# Shaping a nanobody against thioredoxin 1

A glutamate near the N-terminus of thioredoxin 1, a small redox protein from Pseudomonadota, offers a binder both hydrogen-bond partners and a short carbon chain to lean against. Here a nanobody meets that glutamate and the surface around it. All structures and binding effects below are computed, and none was measured.

Target sequence: MAEIISLGTDNFSRVVNHGLDEAVIYFFASWCRPCRTMRPVFDELVLRGLPSGVSFGIVDIGQAPTIAQTYGIRSVPSVGIFRQGKLLAVVPGEVSIDEVLSRVQRALGPQFL

Starting nanobody: EVQLVESGGGLVQPGGSLRLSCAASGFFFEYKGMSWVRQAPGKGLEWVSYIGFSGRYANYADSVKGRFTISRDNSKNTLYLQMNSLRAEDTASYYCARGRARNLKYRVWGQGTLVTVSS

Predicted starting complex, target first:
Amino acid sequence: MAEIISLGTDNFSRVVNHGLDEAVIYFFASWCRPCRTMRPVFDELVLRGLPSGVSFGIVDIGQAPTIAQTYGIRSVPSVGIFRQGKLLAVVPGEVSIDEVLSRVQRALGPQFL
Amino acid sequence: EVQLVESGGGLVQPGGSLRLSCAASGFFFEYKGMSWVRQAPGKGLEWVSYIGFSGRYANYADSVKGRFTISRDNSKNTLYLQMNSLRAEDTASYYCARGRARNLKYRVWGQGTLVTVSS
């Protein structure tokens, strides 16, 4: 099973802006009921993995609201797609794994499926 | 600058053991999963093993399951491959690589270390 990086204010910039080429990051909050529905979709994406070595992370915006503010994450659940520290796309809301994969392909290129 | 430097290869008889090391620098090793890949003489790359960034998850090619063990020491930025019960078919240059080796398009790897299994 691929692993998920727990991201917060202490490591987000260091990991996302410097240590990763591409990342797919799940933004959630403990008070967010739809996040419980979307989390299994994100977990399935992580289990499948992506061929190009994309890293997976999670951010609890209740514990790290400044990260959400910095990247303009206005709602949870959201999946952010990053390359070299830049947010390329946000997939808001409850979506199917096929929709997440389609958005990853559009943002990063078809080789990432 | 990202560097991966393998060591520990050599000549060994069938049934023998070797331990390979990979020293990593230039990136936050503790946040990246790592792979071993190998290339037998005259052949293409073959993925051997993967270990997640925490070291708690590992996966292996069927050809090496039960004989090889991948591990890592994040405090030393070092990846390891313990190879037991070596066979002639294991003869190859072994490379450590950042991330999963299944996608050949996006790889960072070292110069390799040669393992020769011969009687």

Numbering runs sequentially along each chain. In the starting model, the nanobody's CDR2 hydrogen-bonds to target E3 through F53 and S54. In CDR1, Y31 covers target I5 and V15, while R98 in CDR3 forms a salt bridge with target D21. Each step mutates the parent, meaning the best nanobody so far.

## 1. G52A+R56Y+Y57S+Y106N

As far as predicted binding goes, G52A+R56Y+Y57S+Y106N is detrimental. The parent's Y57 rests against target M1 and hydrogen-bonds to its backbone, a reach serine probably cannot match. The other three positions only graze the target. The variant cannot be placed reliably, so its own contacts are unknown.

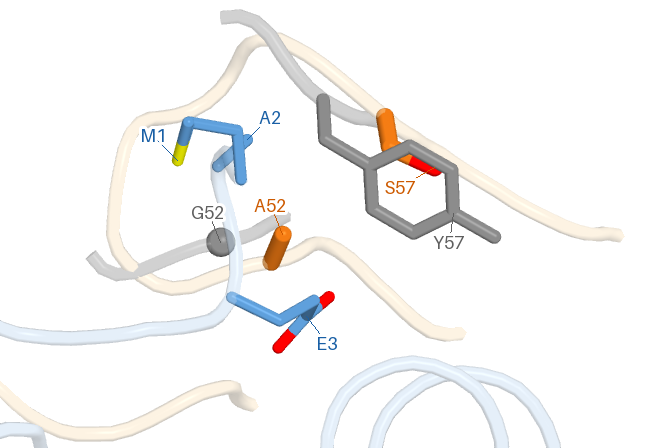
Y57S and G52A near target M1, A2 and E3, with old side chains gray, new ones orange and target residues blue. In every panel, a dashed line is a polar contact in that particular model; the text counts only contacts that most of the models share.

## 2. Y31D+K32A+Y57W+N103R

The predicted affinity of Y31D+K32A+Y57W+N103R comes out far behind the parent's. No dependable binding geometry emerges. Y31D puts a charge where a ring covered the hydrophobic target residues I5 and V15, which is plausibly costly.

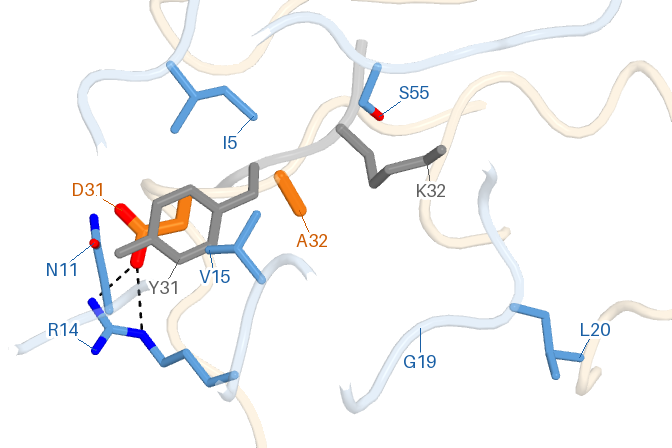
Y31D and K32A near target I5, V15, G19 and L20.

## 3. G52K+Y57F+R100M+N103M

Under G52K+Y57F+R100M+N103M, computed affinity goes down. Y57F removes the hydroxyl that likely bonds to target M1's backbone, and N103M alters a contact with target P51. With the variant's placement uncertain, neither can be singled out.

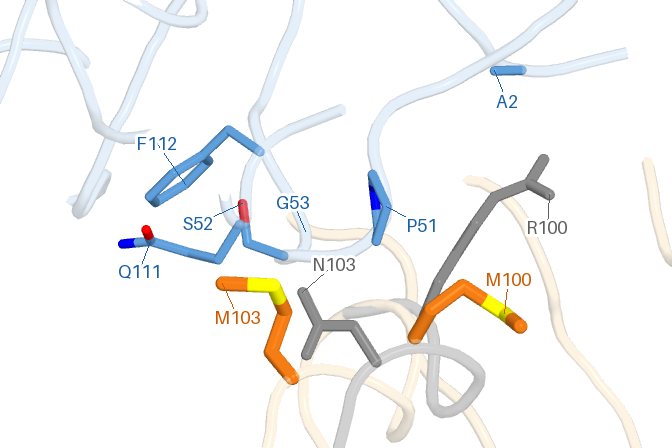
R100M and N103M, laid onto the parent's pose, near target A2, P51 and G53.

## 4. F28W+Y31F+G52E+R56F

For modelled binding, F28W+Y31F+G52E+R56F is strongly detrimental. Tryptophan may crowd the spot where F28 meets target R14 and H18. Beside target E3, G52E adds a negative charge and R56F removes a positive one, suggesting repulsion, though there is no trustworthy structure to check.

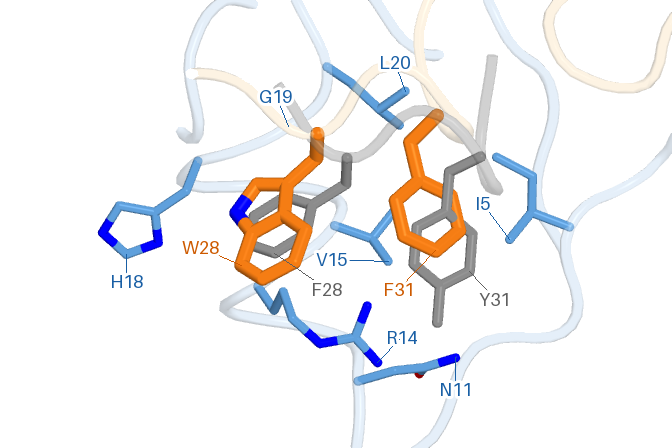
Y31F and F28W near target I5, R14, V15 and H18.

## 5. G52S+F53L+S54G+R100M

Set against the parent, G52S+F53L+S54G+R100M falls behind in predicted affinity. The parent's F53 lies across target E3, I4 and I5, and S54 hydrogen-bonds to E3. Losing both ring and hydroxyl could loosen this patch, but the new arrangement is unresolved.

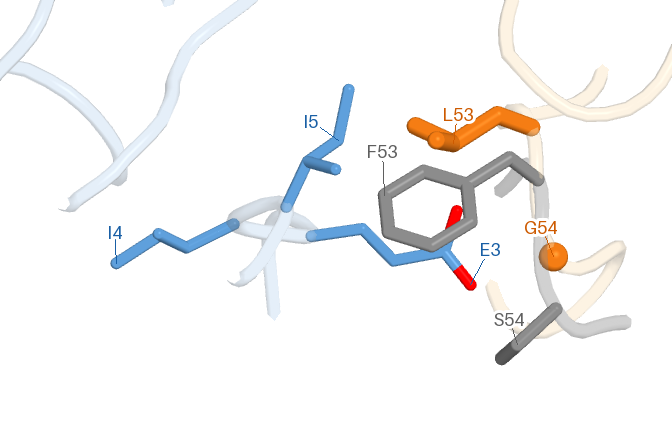
F53L and S54G near target E3, I4 and I5.

## 6. F28L+F53Y+Y57F+R100K

With F28L+F53Y+Y57F+R100K, expected affinity drops. These mutations look conservative, yet they alter the rings facing target R14, I5 and M1 all at once. The variant finds no convincing position, leaving the cause open.

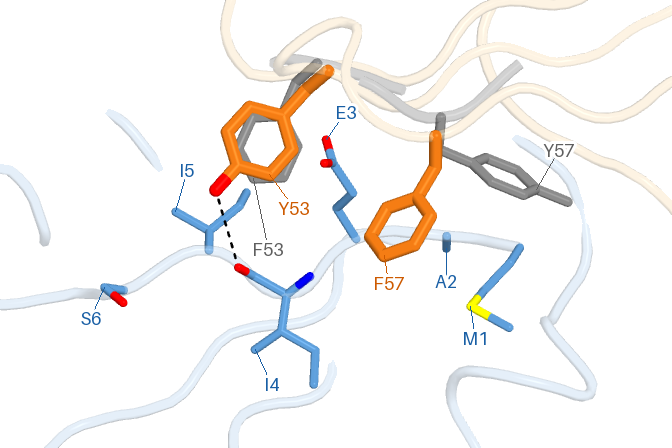
F53Y and Y57F near target M1, E3, I4 and I5.

## 7. Y31S+S54T+R56N+Y57S

Y31S+S54T+R56N+Y57S is predicted to hurt binding. Both tyrosines shrink to serine, probably uncovering target I5, V15 and M1. Threonine keeps a hydroxyl at binder position 54, but the model is too uncertain to show how it is used.

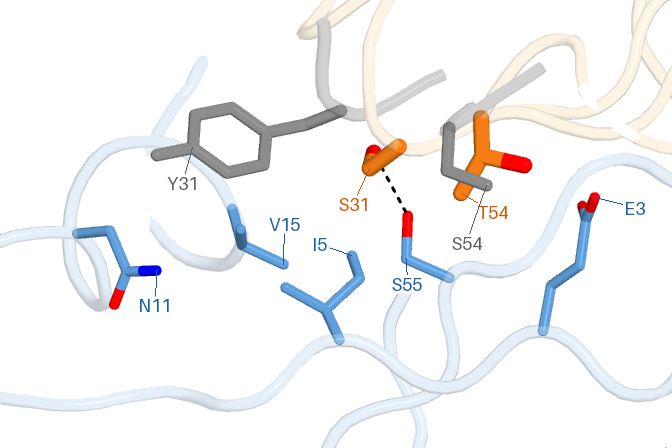
Y31S and S54T near target E3, I5 and V15.

## 8. F53D+R56H+N103E+Y106F

The computed affinity of F53D+R56H+N103E+Y106F trails the parent's by a wide margin. Aspartate at binder position 53 gives up the ring lying along target I4 and I5 and could repel target E3. That reading rests on the parent, since the variant has no reliable fit.

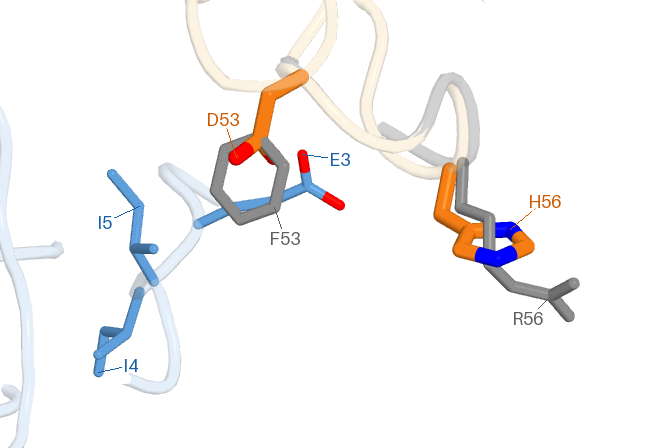
F53D and R56H, laid onto the parent's pose, near target E3, I4 and I5.

## 9. Y31T+Y57L+R100K+Y106E

Under Y31T+Y57L+R100K+Y106E, predicted affinity falls sharply. How the variant sits is unclear. Threonine probably covers less of target I5 and V15 than Y31 does, and leucine's side chain cannot hydrogen-bond to target M1.

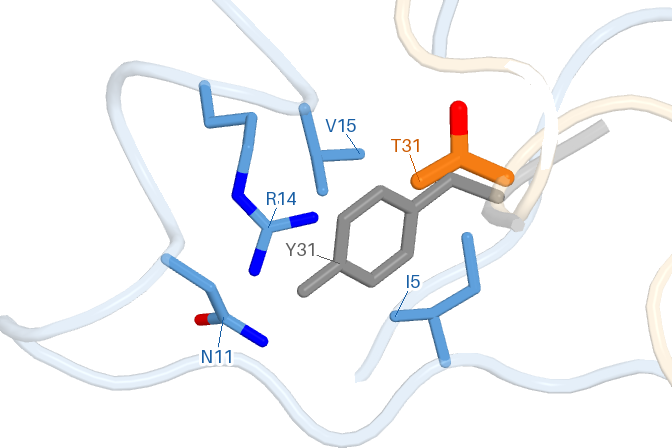
Y31T near target I5, N11, R14 and V15.

## 10. Y31I+G52Y+F53Y+Y57M

As far as computed binding goes, Y31I+G52Y+F53Y+Y57M is very damaging. Isoleucine keeps binder position 31 hydrophobic but loses the flat ring, while G52Y adds considerable bulk near target E3. Poor shape matching is plausible, although no credible complex confirms it.

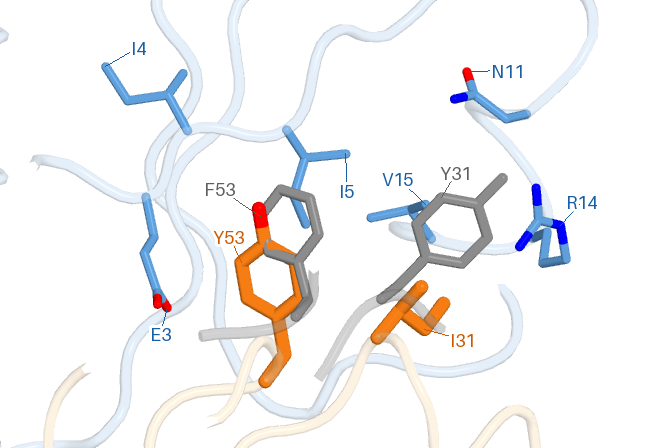
Y31I and F53Y near target E3, I4, I5 and V15.

## 11. F28L+K32R+R100N+R107K

The predicted affinity of F28L+K32R+R100N+R107K comes out ahead, and this variant becomes the parent. Where K32 only brushed the surface, R32 hydrogen-bonds to target G19's backbone, rests against L20 and forms a salt bridge with D21. Arginine's broad, charged tip suits a site with a carbonyl and a carboxylate close together.

K107 adds a salt bridge to target E22, where R107 had no lasting contact. L28 still meets target R14 but trades H18 for V15 and G19, and binder N100 remains peripheral. The new charge pairs may explain the gain, though no mutation is tested alone.

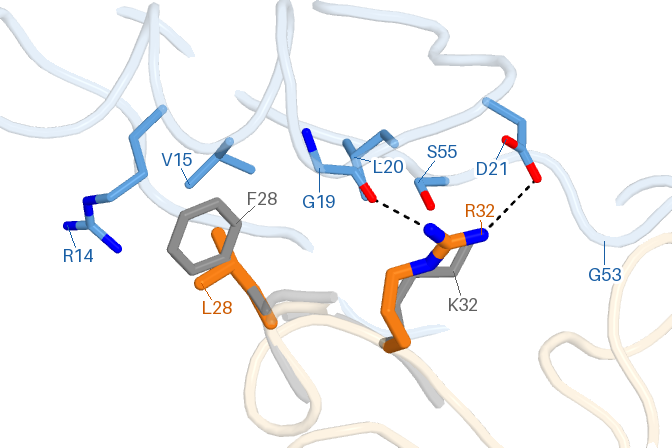
K32R and F28L near target R14, V15, G19, L20 and D21.

## 12. L28S+N100R+A101K+R102Q

Under L28S+N100R+A101K+R102Q, modelled affinity goes down. S28 only skims target R14 and H18, losing leucine's close fit. K101 gives up alanine's contact with target S52, and Q102 loses arginine's hydrogen bond to the backbone of target R48. Binder R100 stays marginal, and a new bond from Y31 to target N11 apparently cannot compensate.

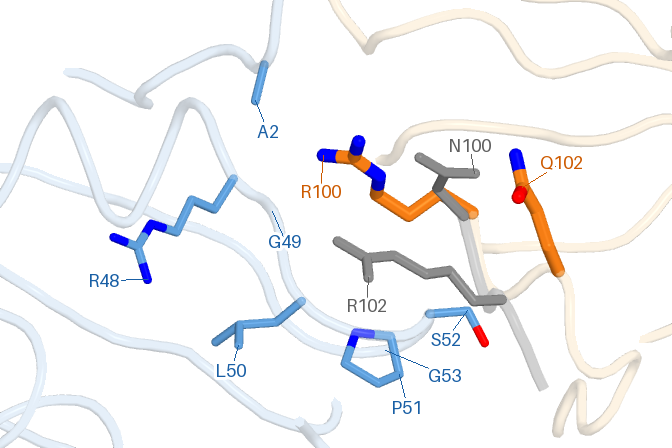
N100R and R102Q near target A2, R48, G49, L50 and S52.

## 13. Y31L+R32N+F53Y+R102W

For predicted binding, Y31L+R32N+F53Y+R102W is strongly detrimental. Short, neutral asparagine cannot reproduce R32's salt bridge to target D21, and tryptophan probably forfeits R102's bond to target R48. Both rings over target I5 change too, and the resulting interface cannot be modelled with confidence.

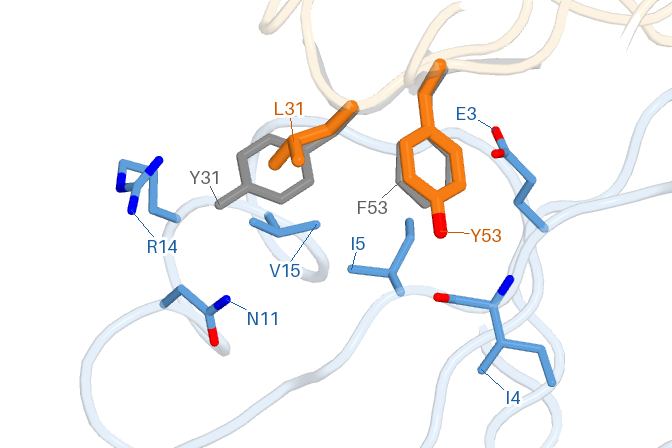
F53Y and Y31L, laid onto the parent's pose, near target E3, I5 and V15.

## 14. Y31N+R32I+F53T+S54A

Against the parent, Y31N+R32I+F53T+S54A lands far behind in expected affinity. It removes the rings over target I5, the charge facing target D21 and the hydroxyl beside target E3. Any of these losses might explain why it finds no well-defined binding position.

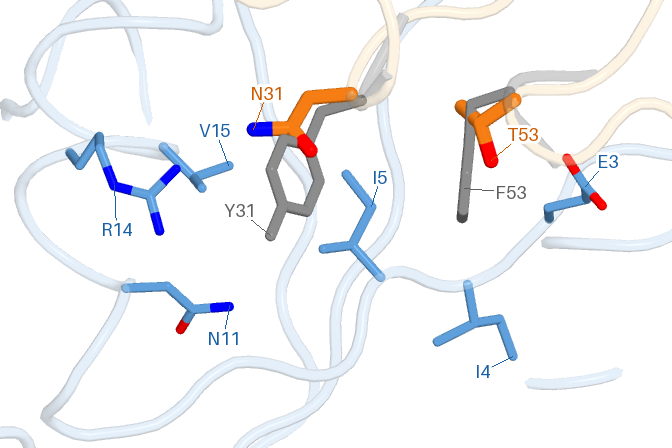
F53T and Y31N, laid onto the parent's pose, near target E3, I5 and V15.

## 15. Y50P+S54T+A101S+Y106F

With Y50P+S54T+A101S+Y106F, predicted affinity rises substantially, and all four mutations carry forward. P50 sits against target M1, whereas Y50 had no steady partner. T54 keeps serine's hydrogen bonds to target E3 and adds close packing, presumably through its extra methyl group.

S101 retains alanine's contact with target S52 and now hydrogen-bonds to its backbone. The unchanged N103 gains a backbone-to-backbone bond with target P51, while F106, like the tyrosine before it, makes no lasting contact. S54T and Y106F also appeared in losing variants, a reminder that a group's outcome is no verdict on each member.

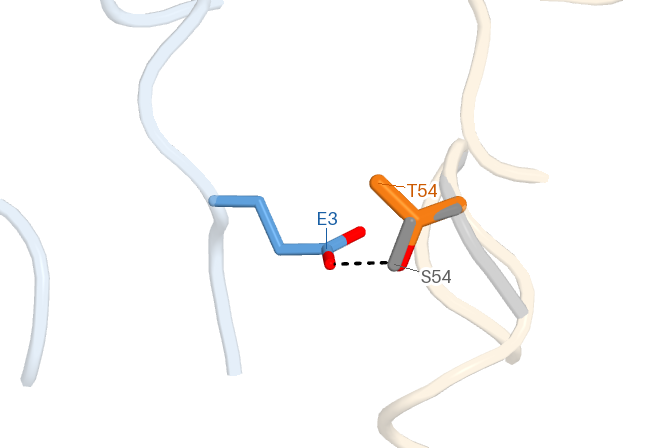
S54T beside target E3.

## 16. R32S+N100H+S101V+K107R

R32S+N100H+S101V+K107R is highly detrimental to computed binding. S32 loses arginine's hold on target G19, L20 and D21. V101 still touches target S52 but drops the hydrogen bond, and H100 hardly engages. The nanobody shifts, and its R102 loses contacts with target R48 and P51.

R107 pairs with both target D21 and E22 but also approaches the like-charged target R83. An extra salt bridge appears unable to offset so much disruption.

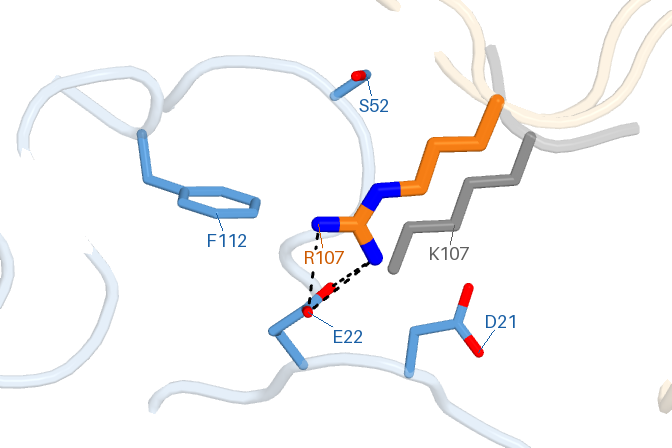
K107R near target D21, E22, S52 and F112.

## 17. F53Y+Y57D+N103Q+K107I

The predicted affinity of F53Y+Y57D+N103Q+K107I comes out far behind the parent's. K107I removes the charge paired with target E22. The parent's Y57 now leans on target E3, so aspartate there could be repelled. Both explanations are tentative, as the variant has no dependable placement.

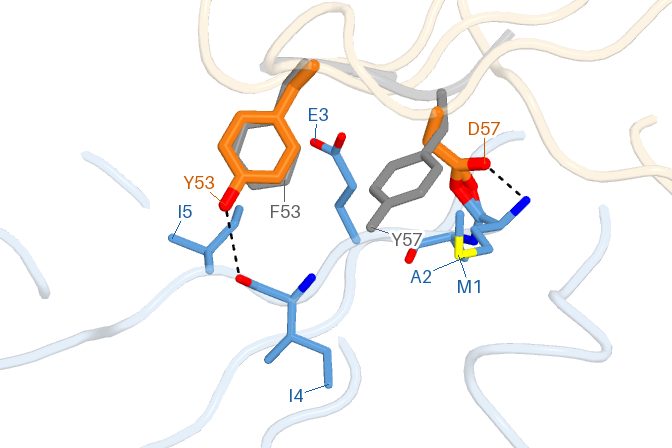
F53Y and Y57D near target M1, E3, I4 and I5.

## The resulting design

The best design comes from step 15 and carries F28L+K32R+Y50P+S54T+R100N+A101S+Y106F+R107K. Its predicted binding is far better than the starting nanobody's, and its interface is modelled with moderate confidence.

Final sequence: EVQLVESGGGLVQPGGSLRLSCAASGFLFEYRGMSWVRQAPGKGLEWVSPIGFTGRYANYADSVKGRFTISRDNSKNTLYLQMNSLRAEDTASYYCARGNSRNLKFKVWGQGTLVTVSS

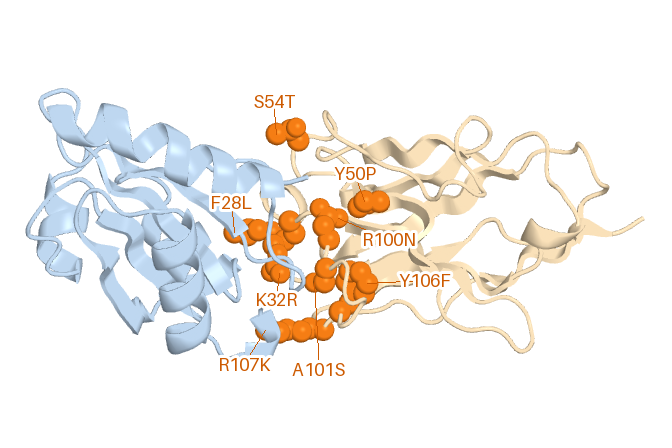
The whole final complex, with the target pale blue, the nanobody pale orange and side chains that differ from the start as orange spheres.

## What this target wants from a binder

Because the mutations came in groups, preferences at single positions are inferences. Over target I4, I5 and V15, the predictions favor the aromatic pair Y31 and F53. Every variant that changed either fared worse, even with another aromatic. Around target M1 and E3, they favor proline at binder position 50, a small hydroxyl-bearing residue such as threonine at 54, and tyrosine at 57.

At the acidic target pair D21 and E22, the predictions favor positive side chains: R32, R98 and K107. Nearby, a hydrophobic L28 fits against target R14 and G19. Along the target stretch from R48 to S52, backbone groups are the main partners, met by a small polar S101, a long R102 and the backbone of N103.

The predictions argue against acidic side chains facing target E3 or the hydrophobic patch, against shortening R32 or shrinking the contact rings, and against adding bulk at binder positions 52 and 101.